Biochemist: The target is an NlpC/P60 domain-containing protein, possibly just one domain of it: MRLTLNNLVGTPWKELPCWELVVEVYKRAGIQLEPYATYWPDMNSPWHEVKEPEVGDIIVMNLYGNNADHIAVYVGEGKMIHSTEYAGVCIVPIDRLRKRILGVYRHKEAQND

The starting design is a 90-residue minibinder: MSEEEERYERQMILVRALTRFSIKRVMREHGIPEESVNIDAVVEAFAEAIRAGARAVESLFEAVSSARPYSELARLLLRVLESILRAREQ

The two are predicted to dock like this:
């Protein structure tokens, strides 16, 4: 999956919370995501869990001590883009937060060579 | 646990996340402060309602509606959940 990330880093959290960042990244890649939870586990979900991240995969986390409270996009080279209340949109190594990762998911429309 | 049950539970992780973000967005749109609602409890109630079907939805709605200042939030969240459950029935 090819990502277009220009002008995202530094965006304040209030403008682009973590899920809205994922929606924007996917929109730039030509994939329209639903803004609400519309998927059941036993339906034709556009997401499937993967063991190792590839560019474009979403990373669901427990960042704040709640269940499943944060999400990021893997951008390659062991890094992810996410938006936090204190830093806004930034790119960080996934290893910094690896113990907080709950699952990694790939979209069915994501291009994999 | 069976392979199907494990897949279901792993997908429920993602469903919980998306449900949380939907609740937060609805609250923001209606000016409801995040600290005024136990969002984690609402997310878990939504997850249980998804597993249990329509009857659990009524229990969730009653529990959230009893927190008087947030009855409008409960109505909006129920609308979102009903949309999800209707998609499941198809």
């Amino acid at each position: 999956m090819r990502l277009t990330l220009n002008n995202l880093v530094g965006t304040p959290w209030k403008e682009l919370p973590c899920w809205e960042l994922v929606v924007e990244v996917y929109k730039r890649a030509g994939i329209q995501l639903e803004p609400y939870a519309t998927y059941w586990p036993d339906m034709n979900s556009p997401w499937h869990e993967v063991k190792e991240p590839e560019v474009g995969d979403i990373i669901v986390m427990n960042l704040y001590g709640n269940n499943a409270d944060h999400i990021a996009v893997y951008v390659g080279e062991g890094k992810m883009i996410h938006s936090t209340e204190y830093a806004g949109v930034c790119i960080v190594p996934i290893d910094r937060l690896r113990k907080r990762i709950l699952g990694v998911y790939r979209h069915k429309e994501a291009q994999n060579d | 646990m069976s392979e199907e049950e494990e897949r279901y539970e792993r997908q429920m992780i993602l469903v919980r996340a998306l449900t949380r973000f939907s609740i937060k967005r609805v609250m923001r749109e209606h000016g409801i402060p995040e600290e005024s609602v136990n969002i984690d409890a609402v997310v878990e109630a939504f997850a249980e309602a998804i597993r249990a079907g329509a009857r659990a939805v009524e229990s969730l709605f009653e529990a959230v509606s009893s927190a008087r200042p947030y009855s409008e939030l409960a109505r909006l969240l129920l609308r979102v959940l009903e949309s999800i459950l209707r998609a499941r029935e198809q």

Where does it sit?

Structural biologist: Its first helix lies across the target's W19, P41, W47 and I71, while helices 2 and 4 meet the target's W40. All structures and outcomes here are computed, not measured.

Biochemist: Each round mutates the best binder so far, the incumbent. Is weaker binding predicted with V26I and L85E?

Structural biologist: No, comparable binding is predicted, and the start stays. Isoleucine rests more fully against target Y36, perhaps offsetting the target W40 contact lost with leucine.

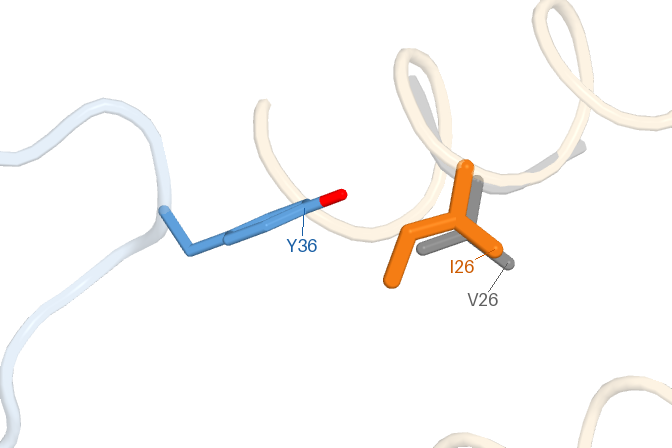
V26I beside target Y36, with the old side chain gray, the new orange and target residues blue. Only one of the repeated predictions is pictured each time, with dashes for its possible hydrogen bonds; the text counts only contacts that most of the models share.

Biochemist: How does F21P with E44H fare?

Structural biologist: Far worse, by prediction. Binder F21 nestles among target C18, W19, D69, H70 and I71; proline keeps only W19 and may distort helix 1. Binder R20 also loses its hydrogen bonds to the target backbone. Position 44 had little contact to lose.

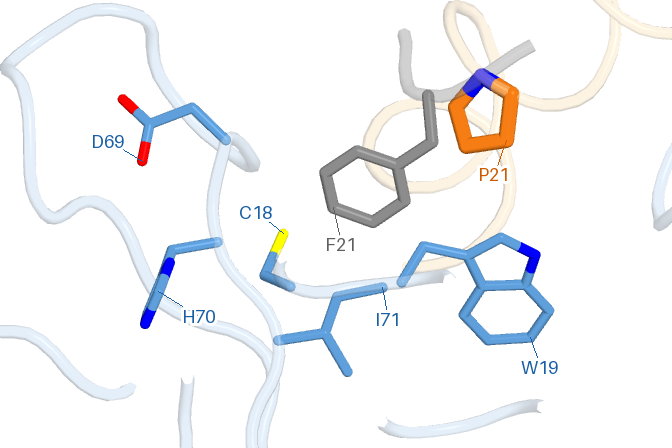
F21P with target C18, W19, D69, H70 and I71.

Biochemist: Would Y8F with E48R hurt the binder's modelled grip?

Structural biologist: No, the predicted grip improves, making this the incumbent. Without its hydroxyl, the helix 1 ring keeps target P41 and adds D42; phenylalanine may better suit proline's nonpolar surface. Position 48 makes no stable contact either way, but neither mutation can be credited alone.

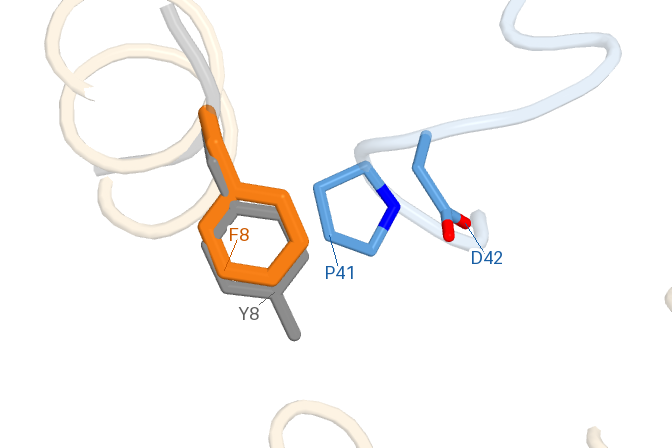
Y8F with target P41 and D42.

Biochemist: Does computed binding rise after L14F and I84E?

Structural biologist: No, predicted binding falls. Phenylalanine keeps leucine's target partners, W47, I58 and Y105. On helix 4, glutamate trades target T38 and W40 for Y36, suggesting that charge poorly replaces a nonpolar group against tryptophan.

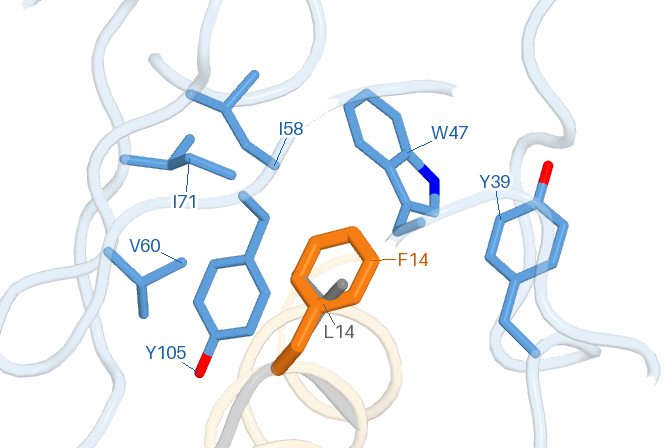
L14F with target W47, I58 and Y105.

Biochemist: Is L18H with F21R expected to bind less well than the incumbent?

Structural biologist: Yes, far less well in the prediction, which cannot place the binder reliably. Both original side chains lie against target W19, so polar replacements plausibly spoil a hydrophobic patch.

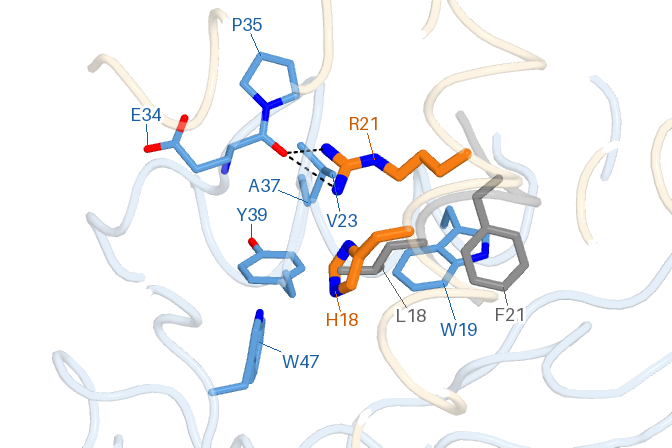
F21R and L18H with target W19, Y39 and W47.

Biochemist: Is weaker binding expected from I13N with E29K?

Structural biologist: Yes, weaker binding is predicted. On helix 1, asparagine only grazes target L102, where isoleucine fitted closely, and lysine loses glutamate's hydrogen bond to target Y36. Either loss could matter.

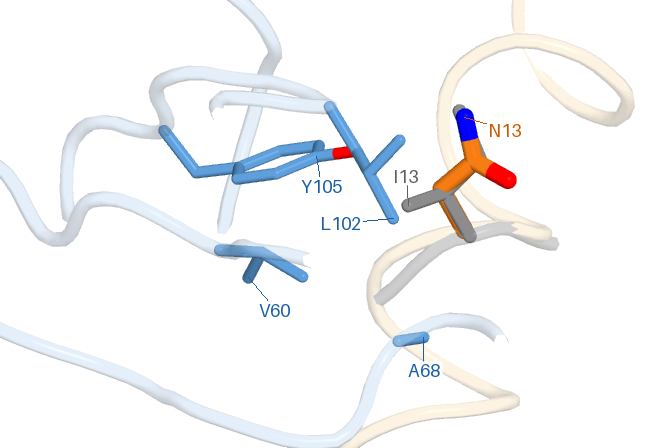
I13N with target V60, A68, L102 and Y105.

Biochemist: Briefly, how do Q11W and L18V compare with the incumbent?

Structural biologist: They are predicted to fare far worse. Tryptophan adds packing against target S45 and W47 but forfeits glutamine's hydrogen bond to the W47 backbone. The shorter valine keeps target Y39 while losing W19 and T38. Added bulk apparently cannot compensate.

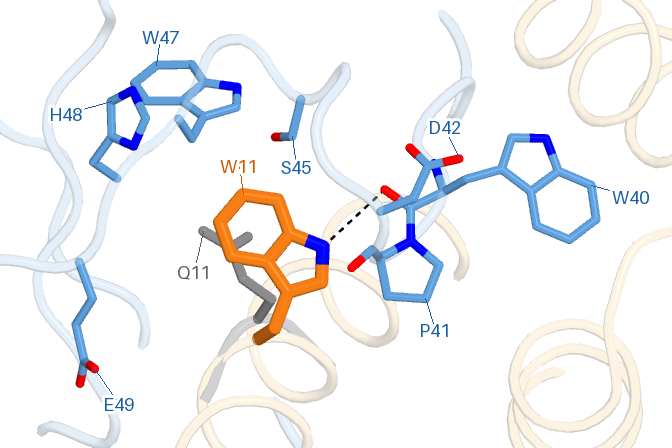
Q11W with target P41, S45 and W47.

Biochemist: Would F21I with R25F loosen the predicted grip?

Structural biologist: Yes, modelled binding weakens. Isoleucine retains only target C18 and I71 of the ring's partners. One helical turn along, uncharged phenylalanine loses arginine's salt bridge to target E20 and its packing against P35 and Y36.

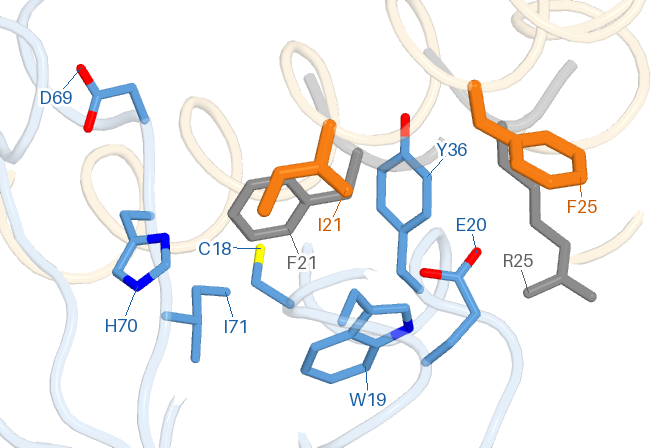
F21I and R25F with target C18, W19, E20, Y36 and I71.

Biochemist: Does modelled binding increase with S36R and F61Y?

Structural biologist: Yes, it is predicted to rise, and this becomes the incumbent. Neither position, in a loop and helix 3 respectively, holds a target contact before or after, so contacts don't explain the gain.

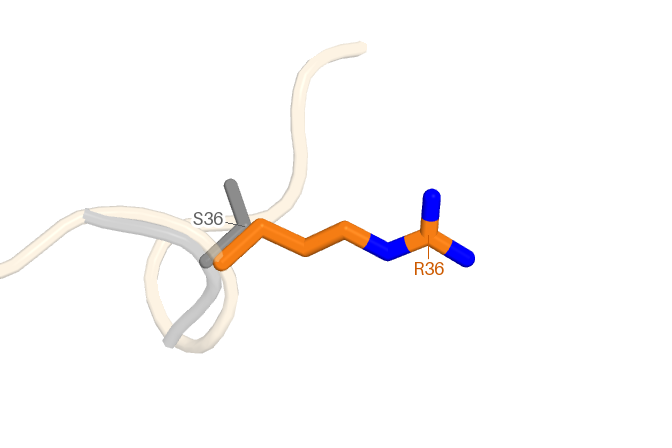
S36R, with no target residue near enough to draw.

Biochemist: Is V64A with S83R expected to bind less well?

Structural biologist: Yes, according to the prediction. Arginine settles against target Y36, which serine only brushed, so the contacts offer no clear reason. Position 64 stays off the interface; shrinking it might loosen the binder around helix 3.

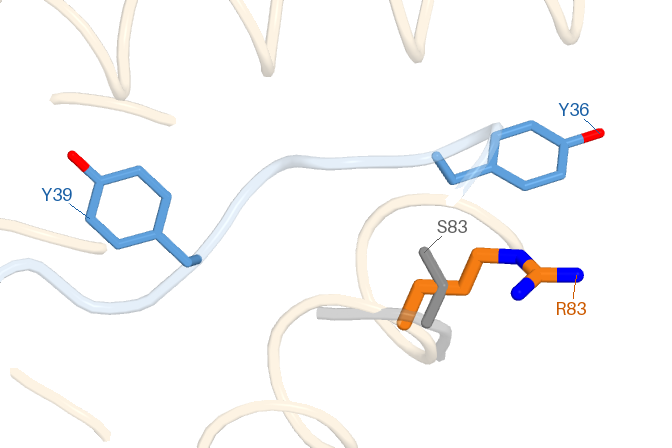
S83R with target Y36 and Y39.

Biochemist: Is weaker binding predicted for M12E with R88I?

Structural biologist: Yes, much weaker binding is predicted. Glutamate loses methionine's contact with target P41, while isoleucine loses arginine's packing against target W40 and salt bridge to D42. Binder R10's salt bridge to target E49 goes too.

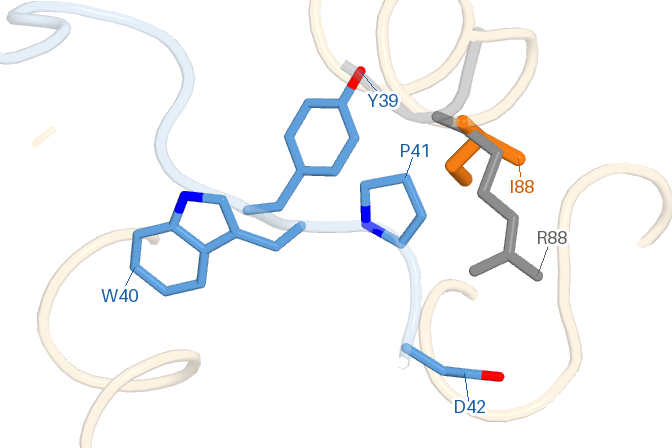
R88I with target W40, P41 and D42.

Biochemist: How does a round with F21Y and G53N turn out?

Structural biologist: Predicted binding is worse. Tyrosine hydrogen-bonds to the backbone of target D69 but no longer packs against D69 or H70, so the hydroxyl may displace the ring. Loop position 53 skims target W40 either way.

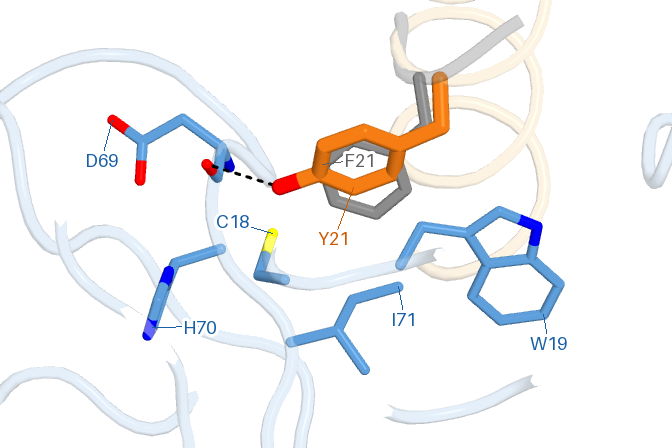
F21Y with target C18, W19, D69, H70 and I71.

Biochemist: Would T19F with D40E hurt the modelled grip?

Structural biologist: No, binding is expected to hold steady, and the incumbent stays. Glutamate preserves aspartate's charge and contact with target N66, while position 19 finds no lasting partner with either side chain.

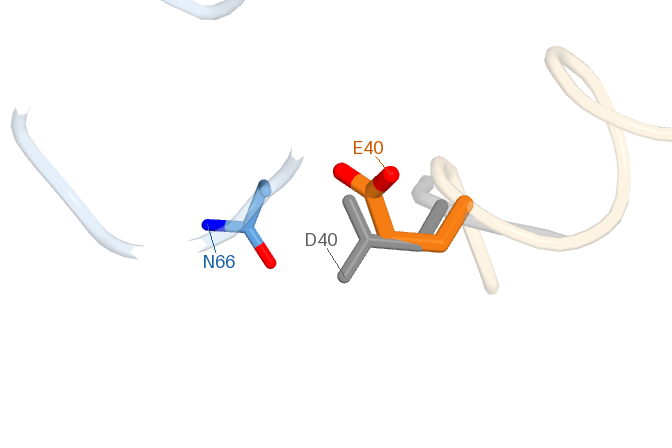
D40E with target N66.

Biochemist: Tell me whether predicted binding rises after S83A and I84V.

Structural biologist: No, computed binding falls. Alanine, like serine, hardly reaches target Y36. Valine keeps target W40 and adds T38, but the backbone hydrogen bond to W40 disappears, perhaps because helix 4 sits differently.

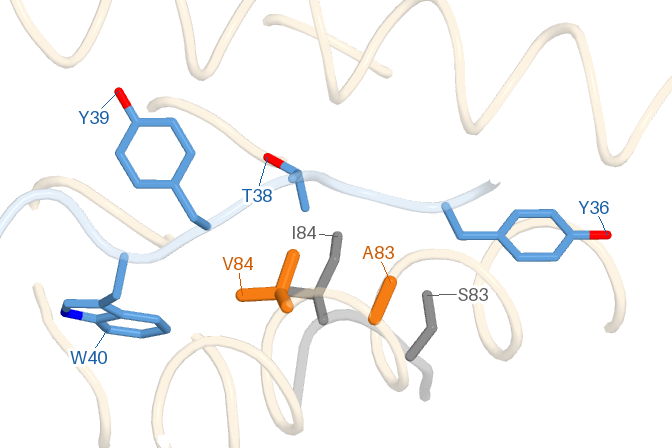
I84V and S83A with target Y36, T38, Y39 and W40.

Biochemist: Is F21L with A74E expected to bind less well?

Structural biologist: Yes, that is the prediction. Leucine holds target C18, W19 and I71 but misses D69 and H70, suggesting that hydrophobicity cannot replace the ring's reach. Position 74, on helix 4, has no consistent contact before or after.

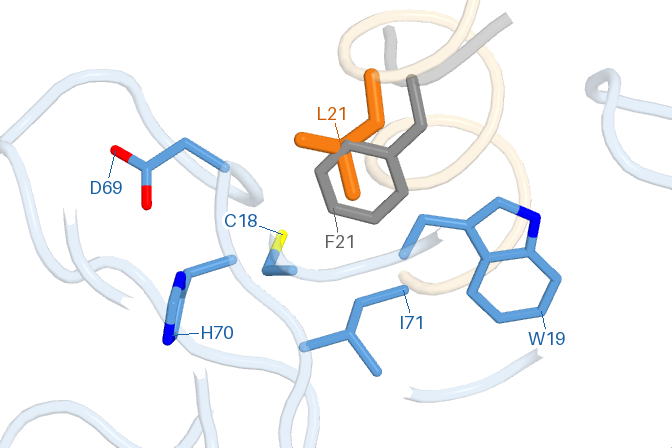
F21L with target C18, W19, D69, H70 and I71.

Biochemist: Is M12I with L14F predicted to weaken binding?

Structural biologist: Yes, a large drop is expected. Branched isoleucine nearly loses target P41, which flexible methionine reached. Phenylalanine adds target I58 and V60 to leucine's W47 and Y105, so extra contacts need not mean a better fit.

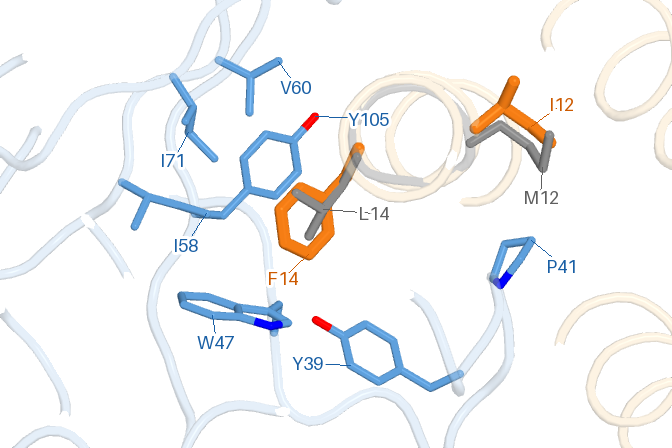
L14F and M12I with target P41, W47, I58, V60 and Y105.

Biochemist: How do A54P and P69D fare?

Structural biologist: About as well as the incumbent in predicted binding, so neither is kept. Proline brings helix 3 into fuller contact with target W40, without evident benefit. Binder loop position 69 remains off the interface.

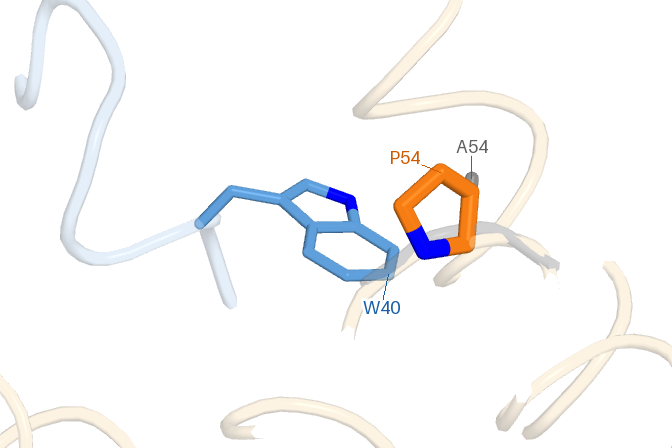
A54P with target W40.

Biochemist: Would F8Q with A54L weaken the modelled grip?

Structural biologist: Yes, the predicted grip weakens greatly. Polar glutamine loses the ring's contact with target P41, and binder Q11 and M12 lose it too, suggesting that F8 steadies this cluster. Leucine, like alanine, only grazes target W40.

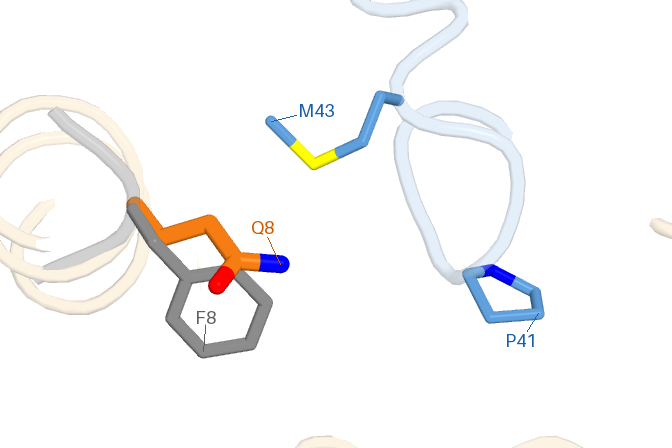
F8Q with target P41 and M43.

Biochemist: Which design comes out best?

Structural biologist: The one carrying Y8F, S36R, E48R and F61Y, predicted to bind far better than the start, with a confidently modelled interface: MSEEEERFERQMILVRALTRFSIKRVMREHGIPEERVNIDAVVEAFARAIRAGARAVESLYEAVSSARPYSELARLLLRVLESILRAREQ

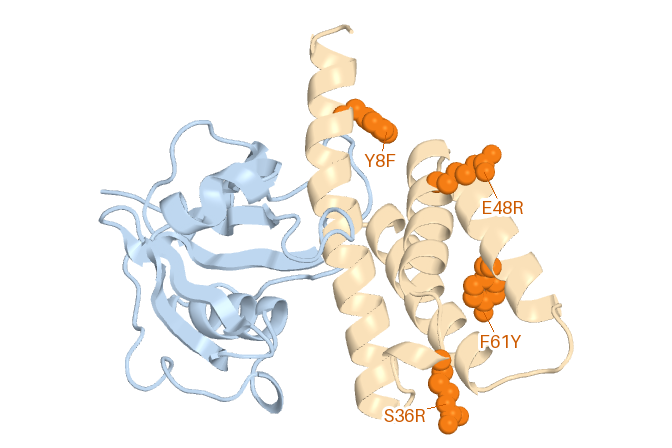
The final complex, target pale blue and binder pale orange, with side chains that differ from the start as orange spheres.

Biochemist: What does this target want from a binder?

Structural biologist: The predictions favor a largely nonpolar face on helix 1: F8 and M12 against target P41, I13 against target L102, L14 against target W47, and L18 and F21 around target W19. They also favor keeping the polar links, from binder R10 to target E49 and binder Q11 to the target's W47 backbone. On helix 4, they favor I84 and R88 against target W40, with the arginine also pairing with target D42.

They disfavor replacing binder F21, even with tyrosine or leucine, enlarging L14, shortening L18 or I84, and putting polar groups at these nonpolar contacts. Because the mutations come in pairs, each of these preferences remains an inference.